The target is the thiamine biosynthesis protein ThiS from an unclassified Cenarchaeum, or possibly one domain of it.

Target sequence: MIIIKLLGGAKKTFPQYTPDTSETTISKLLHNMVQNLPPNTPIPDTKNILVAVNGVDSSALDGRNTIIRDGDVVSIIPIIHGGSSGLWFDIPPYVVLVFCARADAINLDEMRQSYPTLRIQAINPHYVLSESHLRRILEISITAEKNKDILSNNLEIDIIQRLAGTTQISSAIQTAGAPTNDTCLVISLGESRELRQLLCNVQCSTMKFSGDVERLQQTFGFAQSHKRAGYNLEDILVECASILR

The starting design is a 94-residue minibinder: MKKEVKELKKKIYEVAENVSKEEGEKLLKVLGLKKGFKEITKKNVDEKFDELKNSFGYEEAFVFRPLRKAFGLSYADTMNTVIKKIKENFKKAL

Co-folded model of the target and the binder:
Amino acid sequence: MIIIKLLGGAKKTFPQYTPDTSETTISKLLHNMVQNLPPNTPIPDTKNILVAVNGVDSSALDGRNTIIRDGDVVSIIPIIHGGSSGLWFDIPPYVVLVFCARADAINLDEMRQSYPTLRIQAINPHYVLSESHLRRILEISITAEKNKDILSNNLEIDIIQRLAGTTQISSAIQTAGAPTNDTCLVISLGESRELRQLLCNVQCSTMKFSGDVERLQQTFGFAQSHKRAGYNLEDILVECASILR
Amino acid sequence: MKKEVKELKKKIYEVAENVSKEEGEKLLKVLGLKKGFKEITKKNVDEKFDELKNSFGYEEAFVFRPLRKAFGLSYADTMNTVIKKIKENFKKAL
């Protein structure tokens, strides 16, 4: 039996589907899934769907012509804004993938070992206000790396230091590191091909920002005084990260 | 005074006017642009920018936002980059 896993926004698009065949192709599978949509369902753009076979991105196989056989596990993963399993953007020289996952469903050391060319960090989502906040912090860290001016020896550590507002690595991890037994925000930087492979092999959840204004104001200790200067909280956090030394 | 130095000083005065009074006065004091403080020269420029690097904490972070704008930099440029850019402009002009 072919097993179909619907990940992230794919659960909202497609009904559960169990193919009756012992062998098919990804192209035929997607066609049948579209044919099985309820009558009033908008037809999805299948170009924006990552399909993995047994954890391998099908683009690394035969693409849509990849043969799926009895016992295979096929994952359907949206990869574009507005229902995707993660957030994708470019900050050269990196492609960035950000996704939510339960902290107990991932192992950061194993991920780093499996993907040694990727830079991977897990963050407490309460320390990220929005996509804009995160992008601006990442731009600071990546620019600092380019200029050999990062706070530590590792880009992934520099990121958490700037989010936490401290150069003390243990304090940064204590403050803004992934919580136990809760959702974390995983930030992954590298080449698109390897990021797609990573996404194929994680149990991601719906992308959501859950920044905690009160906690951030406490951590930085002076956010209220800066409100009188006409800066919003994101601007204050970004400035604090930019001047951290 | 060279025209280029005068233009750089004008940029710093404009930054000082667009931040809090405390931040602006501190910026001018450190860079020797306030009466009664040692004026910035080719001999002391490195010392003054080293002092600038160490003079502003989080409470005074907002001086760097208009400094970046005045010198064609952005929020992605760290304090070290901002200081380096401004220092190099002063060294060239002095």
């Amino acid at each position: 039996m072919i097993i179909i896993k619907l990940l992230g926004g794919a659960k909202k698009t497609f009904p559960q589907y169990t193919p009756d065949t012992s062998e098919t192709t990804i192209s035929k599978l997607l066609h049948n899934m579209v044919q099985n949509l309820p009558p009033n369902t908008p037809i999805p753009d299948t170009k924006n769907i990552l399909v993995a076979v047994n954890g391998v991105d099908s683009s690394a196989l035969d693409g849509r012509n990849t043969i799926i056989r009895d016992g295979d596990v096929v994952s359907i993963i949206p990869i574009i804004h507005g229902g995707s399993s993660g957030l994708w953007f470019d900050i050269p020289p990196y492609v960035v993938l950000v996704f939510c996952a339960r902290a107990d469903a991932i192992n950061l050391d194993e991920m780093r070992q499996s993907y040694p060319t990727l830079r991977i960090q897990a963050i407490n989502p309460h320390y990220v206000l929005s996509e804009s906040h995160l992008r601006r912090i990442l731009e600071i860290s990546i620019t600092a790396e380019k200029n050999k001016d990062i706070l530590s020896n590792n880009l992934e550590i520099d990121i958490i230091q700037r989010l936490a507002g401290t150069t003390q690595i243990s304090s940064a991890i204590q403050t803004a590191g992934a919580p136990t037994n809760d959702t974390c925000l995983v930030i992954s930087l590298g080449e698109s091909r390897e990021l797609r492979q990573l996404l194929c092999n994680v149990q991601c959840s719906t992308m959501k920002f859950s920044g905690d204004v009160e906690r951030l104001q406490q951590t930085f200790g002076f956010a209220q005084s800066h409100k009188r200067a006409g800066y919003n909280l994101e601007d204050i956090l970004v400035e604090c990260a930019s001047i951290l030394r | 005074m060279k025209k280029e130095v005068k233009e750089l000083k004008k940029k710093i005065y404009e930054v000082a006017e667009n931040v809090s009074k405390e931040e602006g006065e501190k910026l001018l004091k450190v860079l020797g642009l306030k009466k009664g403080f040692k004026e910035i020269t080719k001999k002391n420029v490195d010392e003054k920018f080293d002092e600038l690097k160490n003079s502003f904490g989080y409470e005074e972070a907002f001086v760097f936002r208009p400094l970046r704008k005045a010198f064609g930099l952005s929020y992605a440029d760290t304090m070290n980059t901002v200081i380096k850019k401004i220092k190099e402009n002063f060294k060239k002009a002095l």

The site is largely helical, combining the target's nonpolar Ile236, Cys240 and Ile243 with its charged Glu139, Asp235 and Glu239. All structures and outcomes here are computed, and none has been checked by experiment. Each mutant is made from, and compared with, the working design, the best so far.

Problem: How does the binder fare with F62I, R65M and R68L, all in helix 4?

Solution: It is predicted to bind far worse, with no reliable pose. Phe62 lay against the target's His226, Tyr231, Ile236 and Glu239, while Arg65 and Arg68 formed salt bridges to Asp235 and Glu239. Nonpolar replacements cannot pair with those acids, a likely cost.

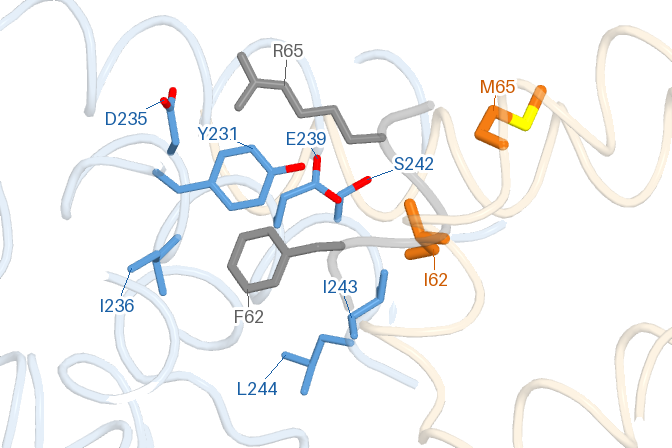
F62I and R65M overlaid on the earlier pose near Tyr231, Asp235 and Glu239, with old side chains gray, new ones orange and target residues blue. Throughout, dashed lines are the polar contacts of just the one model drawn; the discussion ignores those that don't recur across predictions.

Problem: What follows from Y58R and F62M in helix 4, with D77G in a loop?

Solution: Predicted affinity rises, and this becomes the working design. Tyr58 packed against the target's Phe222, Cys240, Ile243 and Leu244. Arg58 packs against Phe220 and Cys240 and also hydrogen-bonds to the backbone of Gly165, Thr219 and Phe220, plausibly anchoring the helix. Flexible Met62 fits against Tyr231, Asp235, Ile236 and Glu239, while position 77 loses its backbone hydrogen bond to Ser242. Elsewhere, the binder's Ser20 and Glu22 gain contacts. No single mutation can be credited.

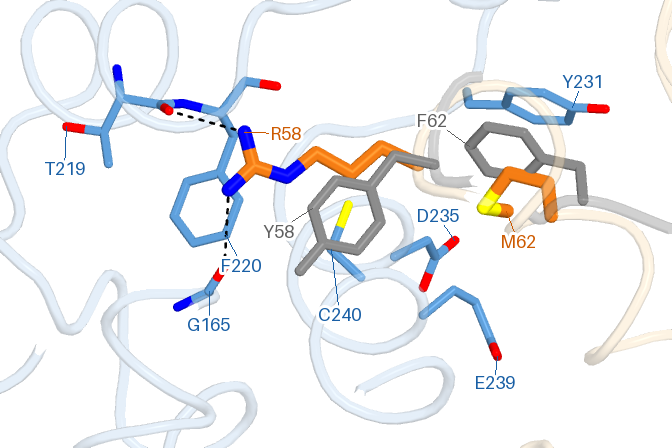
Y58R and F62M with the target's Gly165, Phe220, Tyr231 and Glu239.

Problem: What do E23D in helix 2, G57K in a loop and A61D in helix 4 do?

Solution: The calculation strongly disfavors them and cannot place the binder with confidence. Glu23 hydrogen-bonded to the target's Tyr231, Gly57 grazed Ile243, and Ala61 sat against Glu239 and Ile243. Aspartate may be too short at 23 and repelled by Glu239 at 61.

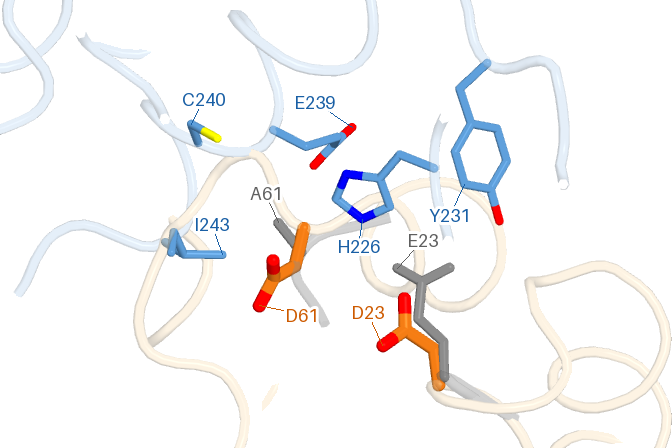
A61D and E23D on the earlier pose, near Tyr231, Glu239 and Ile243.

Problem: How does the loop mutation F56M fare alongside M62Q?

Solution: Predicted affinity falls sharply, and the pose becomes uncertain. Phe56 bonded to the target's Arg245 through its backbone, which methionine could also do. Polar glutamine may be a poor substitute for Met62 against Tyr231 and Ile236.

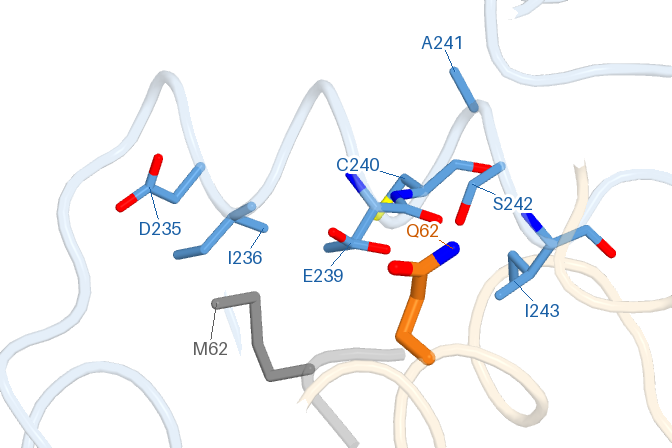
M62Q on the earlier pose, near Asp235, Ile236 and Glu239.

Problem: What happens with E23R, M62A and the loop mutation A76V?

Solution: This mutant is predicted to bind much worse and has no dependable pose. Alanine cannot fill the space Met62 occupied, the charge reverses at Glu23, which bonded to the target's Tyr231, and valine adds bulk where Ala76 met Glu139 and Ile140. Any of these could matter.

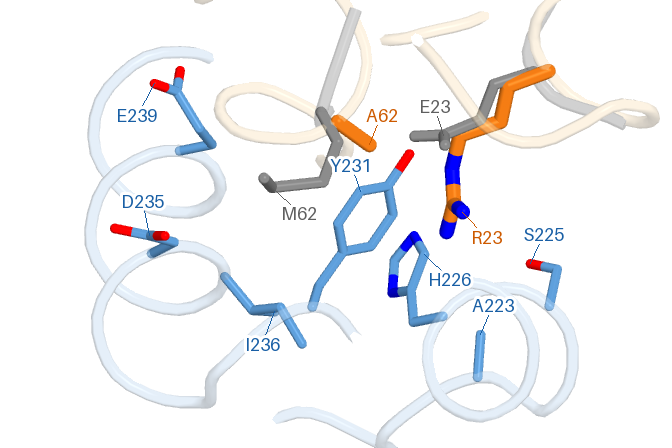
M62A and E23R on the earlier pose, near His226, Tyr231 and Ile236.

Problem: What is the effect of A61E with M79Y in helix 5?

Solution: The pair is heavily disfavored by the calculation, leaving the binder's placement unclear. Position 61 again carries an acid where alanine touched the target's Glu239. Met79 packed against Ile243 and Arg245 and shared a backbone hydrogen bond with Ser242, an arrangement that a rigid ring might disturb.

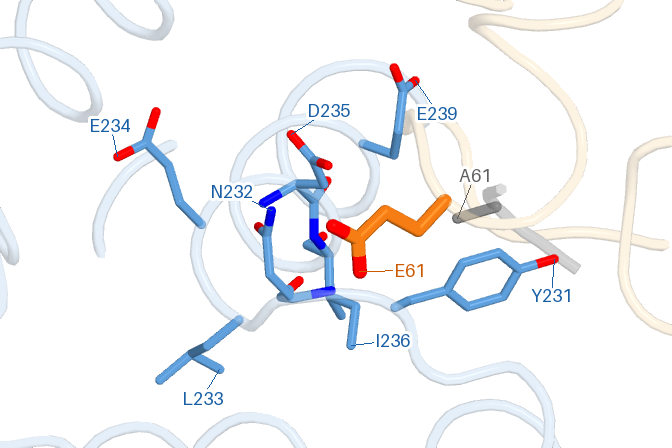
A61E on the earlier pose, near Asp235, Ile236 and Glu239.

Problem: How does the binder respond to E22P in helix 2 and N80K in helix 5?

Solution: Predicted affinity is essentially unchanged, and the working design stays. Pro22 gives up the contact with the target's Ser225 and the salt bridge to Arg228. Lys80 only brushes Asp149, to which Asn80 hydrogen-bonded. These contacts appear dispensable, although new packing by the binder's Arg65 may compensate.

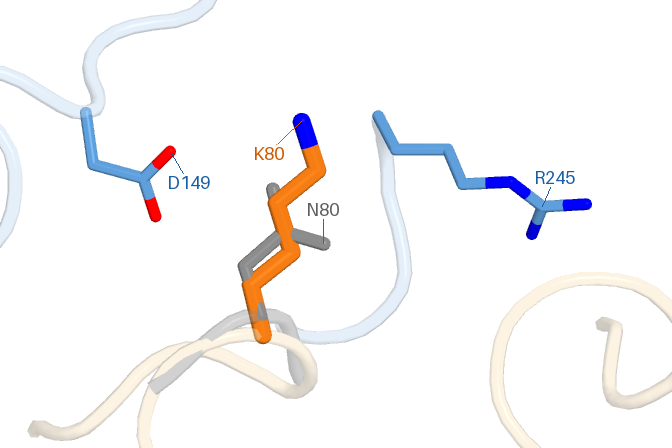
N80K beside the target's Asp149 and Arg245.

Problem: What comes of R58W with A76E?

Solution: The mutant is predicted to bind worse. Trp58 still packs against the target's Phe220 and Cys240 but lacks arginine's hydrogen bonds to the backbone, a probable cost. Glu76 gains a salt bridge to Arg136 and backbone hydrogen bonds to Glu139 and Thr143, yet brings negative charge close to Glu139 and Glu239.

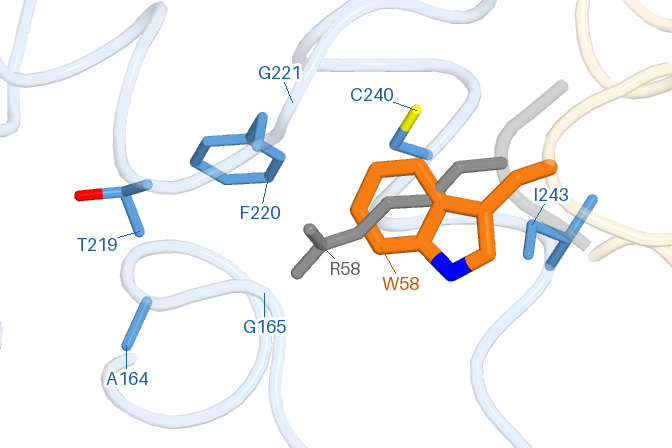
R58W with the target's Gly165, Thr219, Phe220 and Cys240.

Problem: How do R58G, E59D and A76T fare together?

Solution: Predicted affinity drops steeply, and no trustworthy pose emerges. Glycine removes the side chain that reached the target's Gly165 and Phe220, and it tends to loosen helices. Glu59 made a backbone hydrogen bond to His226 and Ala76 met Glu139 and Ile140, so those mutations may also contribute.

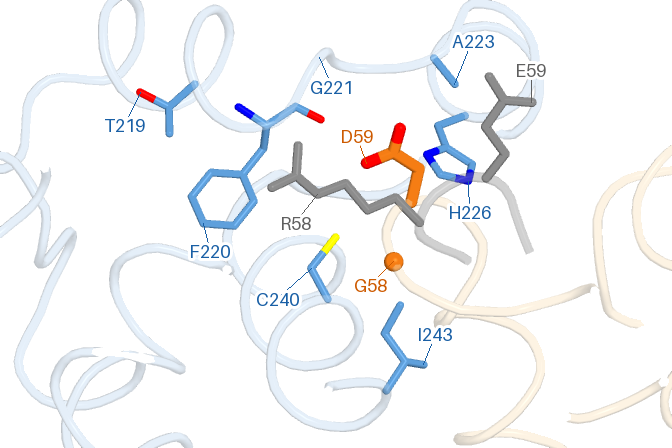
R58G and E59D on the earlier pose, near Phe220, His226 and Cys240.

Problem: What results from S20G in a loop, N54S in helix 3 and M62A?

Solution: The calculation disfavors this mutant by a wide margin and gives no firm pose. Ser20 bonded through its backbone to the target's Tyr231, and Asn54 scarcely reached Arg245. Losing the packing of Met62 seems the likeliest cause, though M62A is again not isolated.

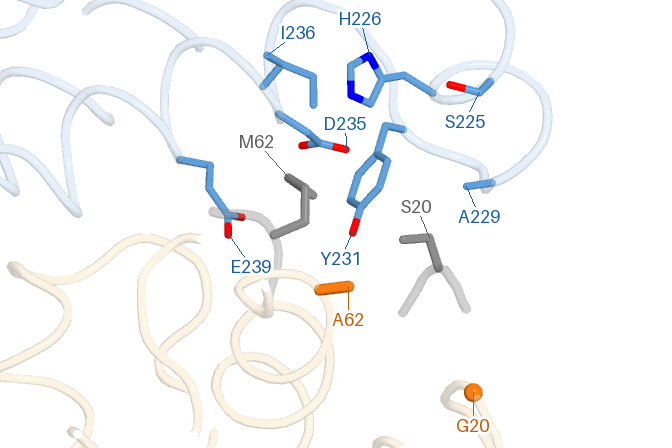
M62A and S20G with the target's His226, Tyr231 and Ile236.

Problem: What do R65K and G77D do?

Solution: The binder is predicted to bind better, and both mutations enter the working design. Lys65 keeps arginine's salt bridge to the target's Asp235 and adds packing against Asp235 and Glu239, despite the like charge of nearby Arg136. Asp77, the original residue restored, only skims Thr143 and Ser242. The contacts point toward the lysine, but an effect of Asp77 on its loop cannot be excluded.

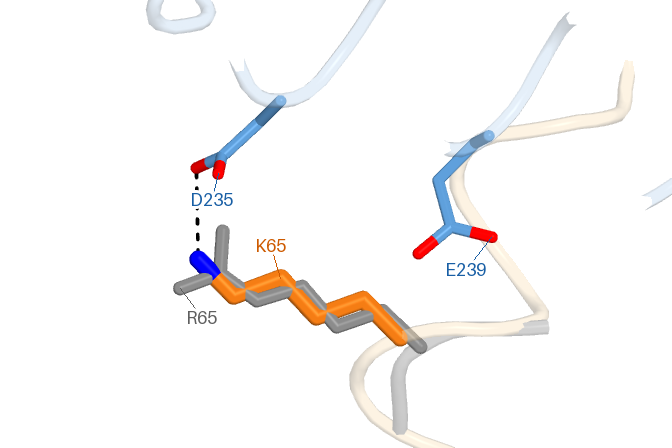
R65K beside the target's Asp235 and Glu239.

Problem: How does the binder fare with R58Y and M62Y?

Solution: Predicted affinity falls a long way. Tyr58 packs against the target's His226 and Cys240 but loses arginine's bonds to Gly165 and Phe220. Tyr62 gains a hydrogen bond to His226 while leaving Asp235 and Ile236. The binder's Ser20 and Glu22 also lose contacts, suggesting that the rings shift its seating.

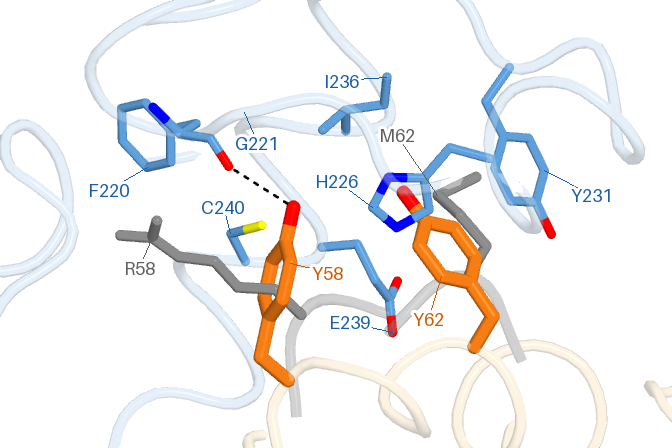
R58Y and M62Y with the target's Phe220, His226, Tyr231 and Cys240.

Problem: What follows from the loop mutations V19Q, A76V and D77E?

Solution: Binding is predicted to be far worse, with the pose in doubt. Val19 and Asp77 had only glancing contact with the target, so their contacts explain little. Valine may crowd Glu139 and Ile140, where Ala76 fitted.

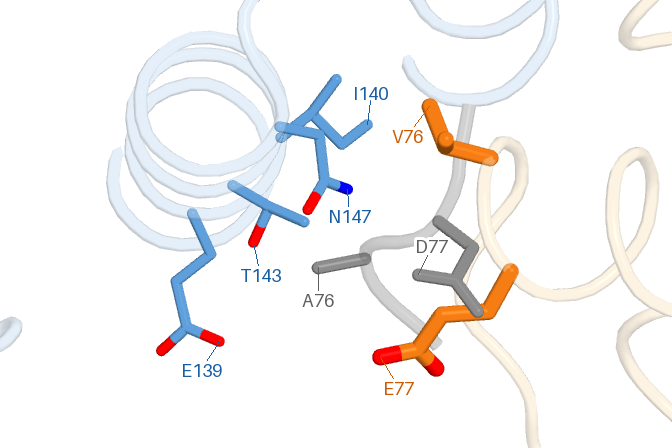
A76V and D77E on the earlier pose, near Glu139, Ile140 and Thr143.

Problem: What is the effect of M62I with F64L, also in helix 4?

Solution: The calculation strongly disfavors the pair. Shorter, branched Ile62 retains the target's His226 and Tyr231, adding a backbone hydrogen bond to the latter, but loses Asp235, Ile236 and Glu239. Leu64 hardly reaches Ile243, against which Phe64 rested. Both side chains probably fill the interface less well.

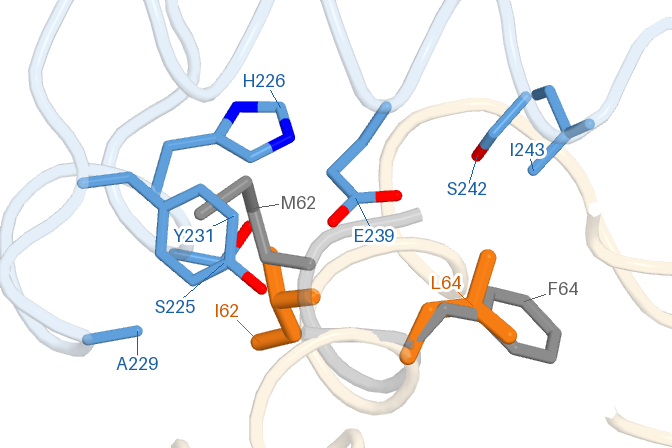
M62I and F64L with the target's His226, Tyr231, Glu239 and Ile243.

Problem: What happens with E22A and R68Y?

Solution: Predicted affinity falls greatly. Neither new residue holds a lasting contact, and the binder's Ser20 and Glu23 lose hydrogen bonds. Since the E22P mutant shed Glu22's contacts at little cost, the likelier cause is losing Arg68's salt bridge to the target's Glu239 and its hydrogen bond to Ser242.

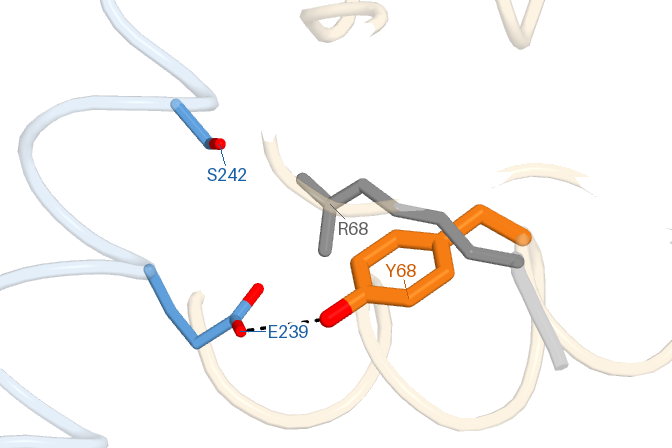
R68Y beside the target's Glu239 and Ser242.

The best design overall carries Y58R, F62M and R65K, with Asp77 restored. It is predicted to bind far better than the start, and its modelled interface is confident.

Final sequence: MKKEVKELKKKIYEVAENVSKEEGEKLLKVLGLKKGFKEITKKNVDEKFDELKNSFGREEAMVFKPLRKAFGLSYADTMNTVIKKIKENFKKAL

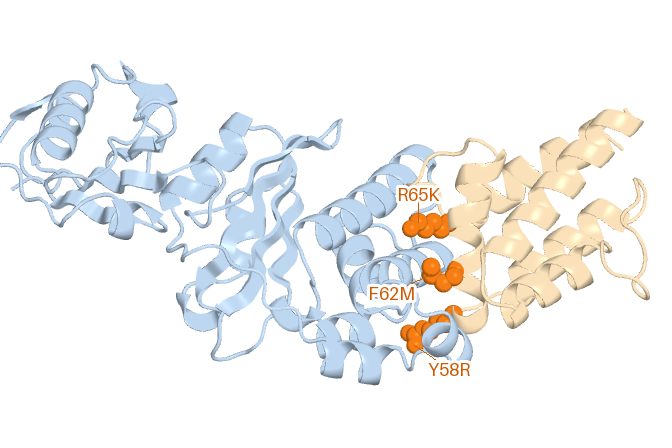
The final complex, with the target pale blue, the binder pale orange and side chains that differ from the start as orange spheres.

The predictions favor an interface carried by the binder's helix 4, though each position's role is inferred from combined mutations. They favor arginine at 58 to reach the target's backbone at Gly165 and Phe220, and long, flexible methionine at 62 against Tyr231 and Ile236. Positive charges, Lys65 and Arg68, suit the target's Asp235 and Glu239. Phe64 and Met79 cover Ile243, while small alanines fit at 61 and 76. Positions 22 and 80 appear more forgiving. The changes to avoid, by these predictions, are an acid at 61, a ring or glycine in place of Arg58, a short, branched or polar residue at 62, and loss of the charge at 68.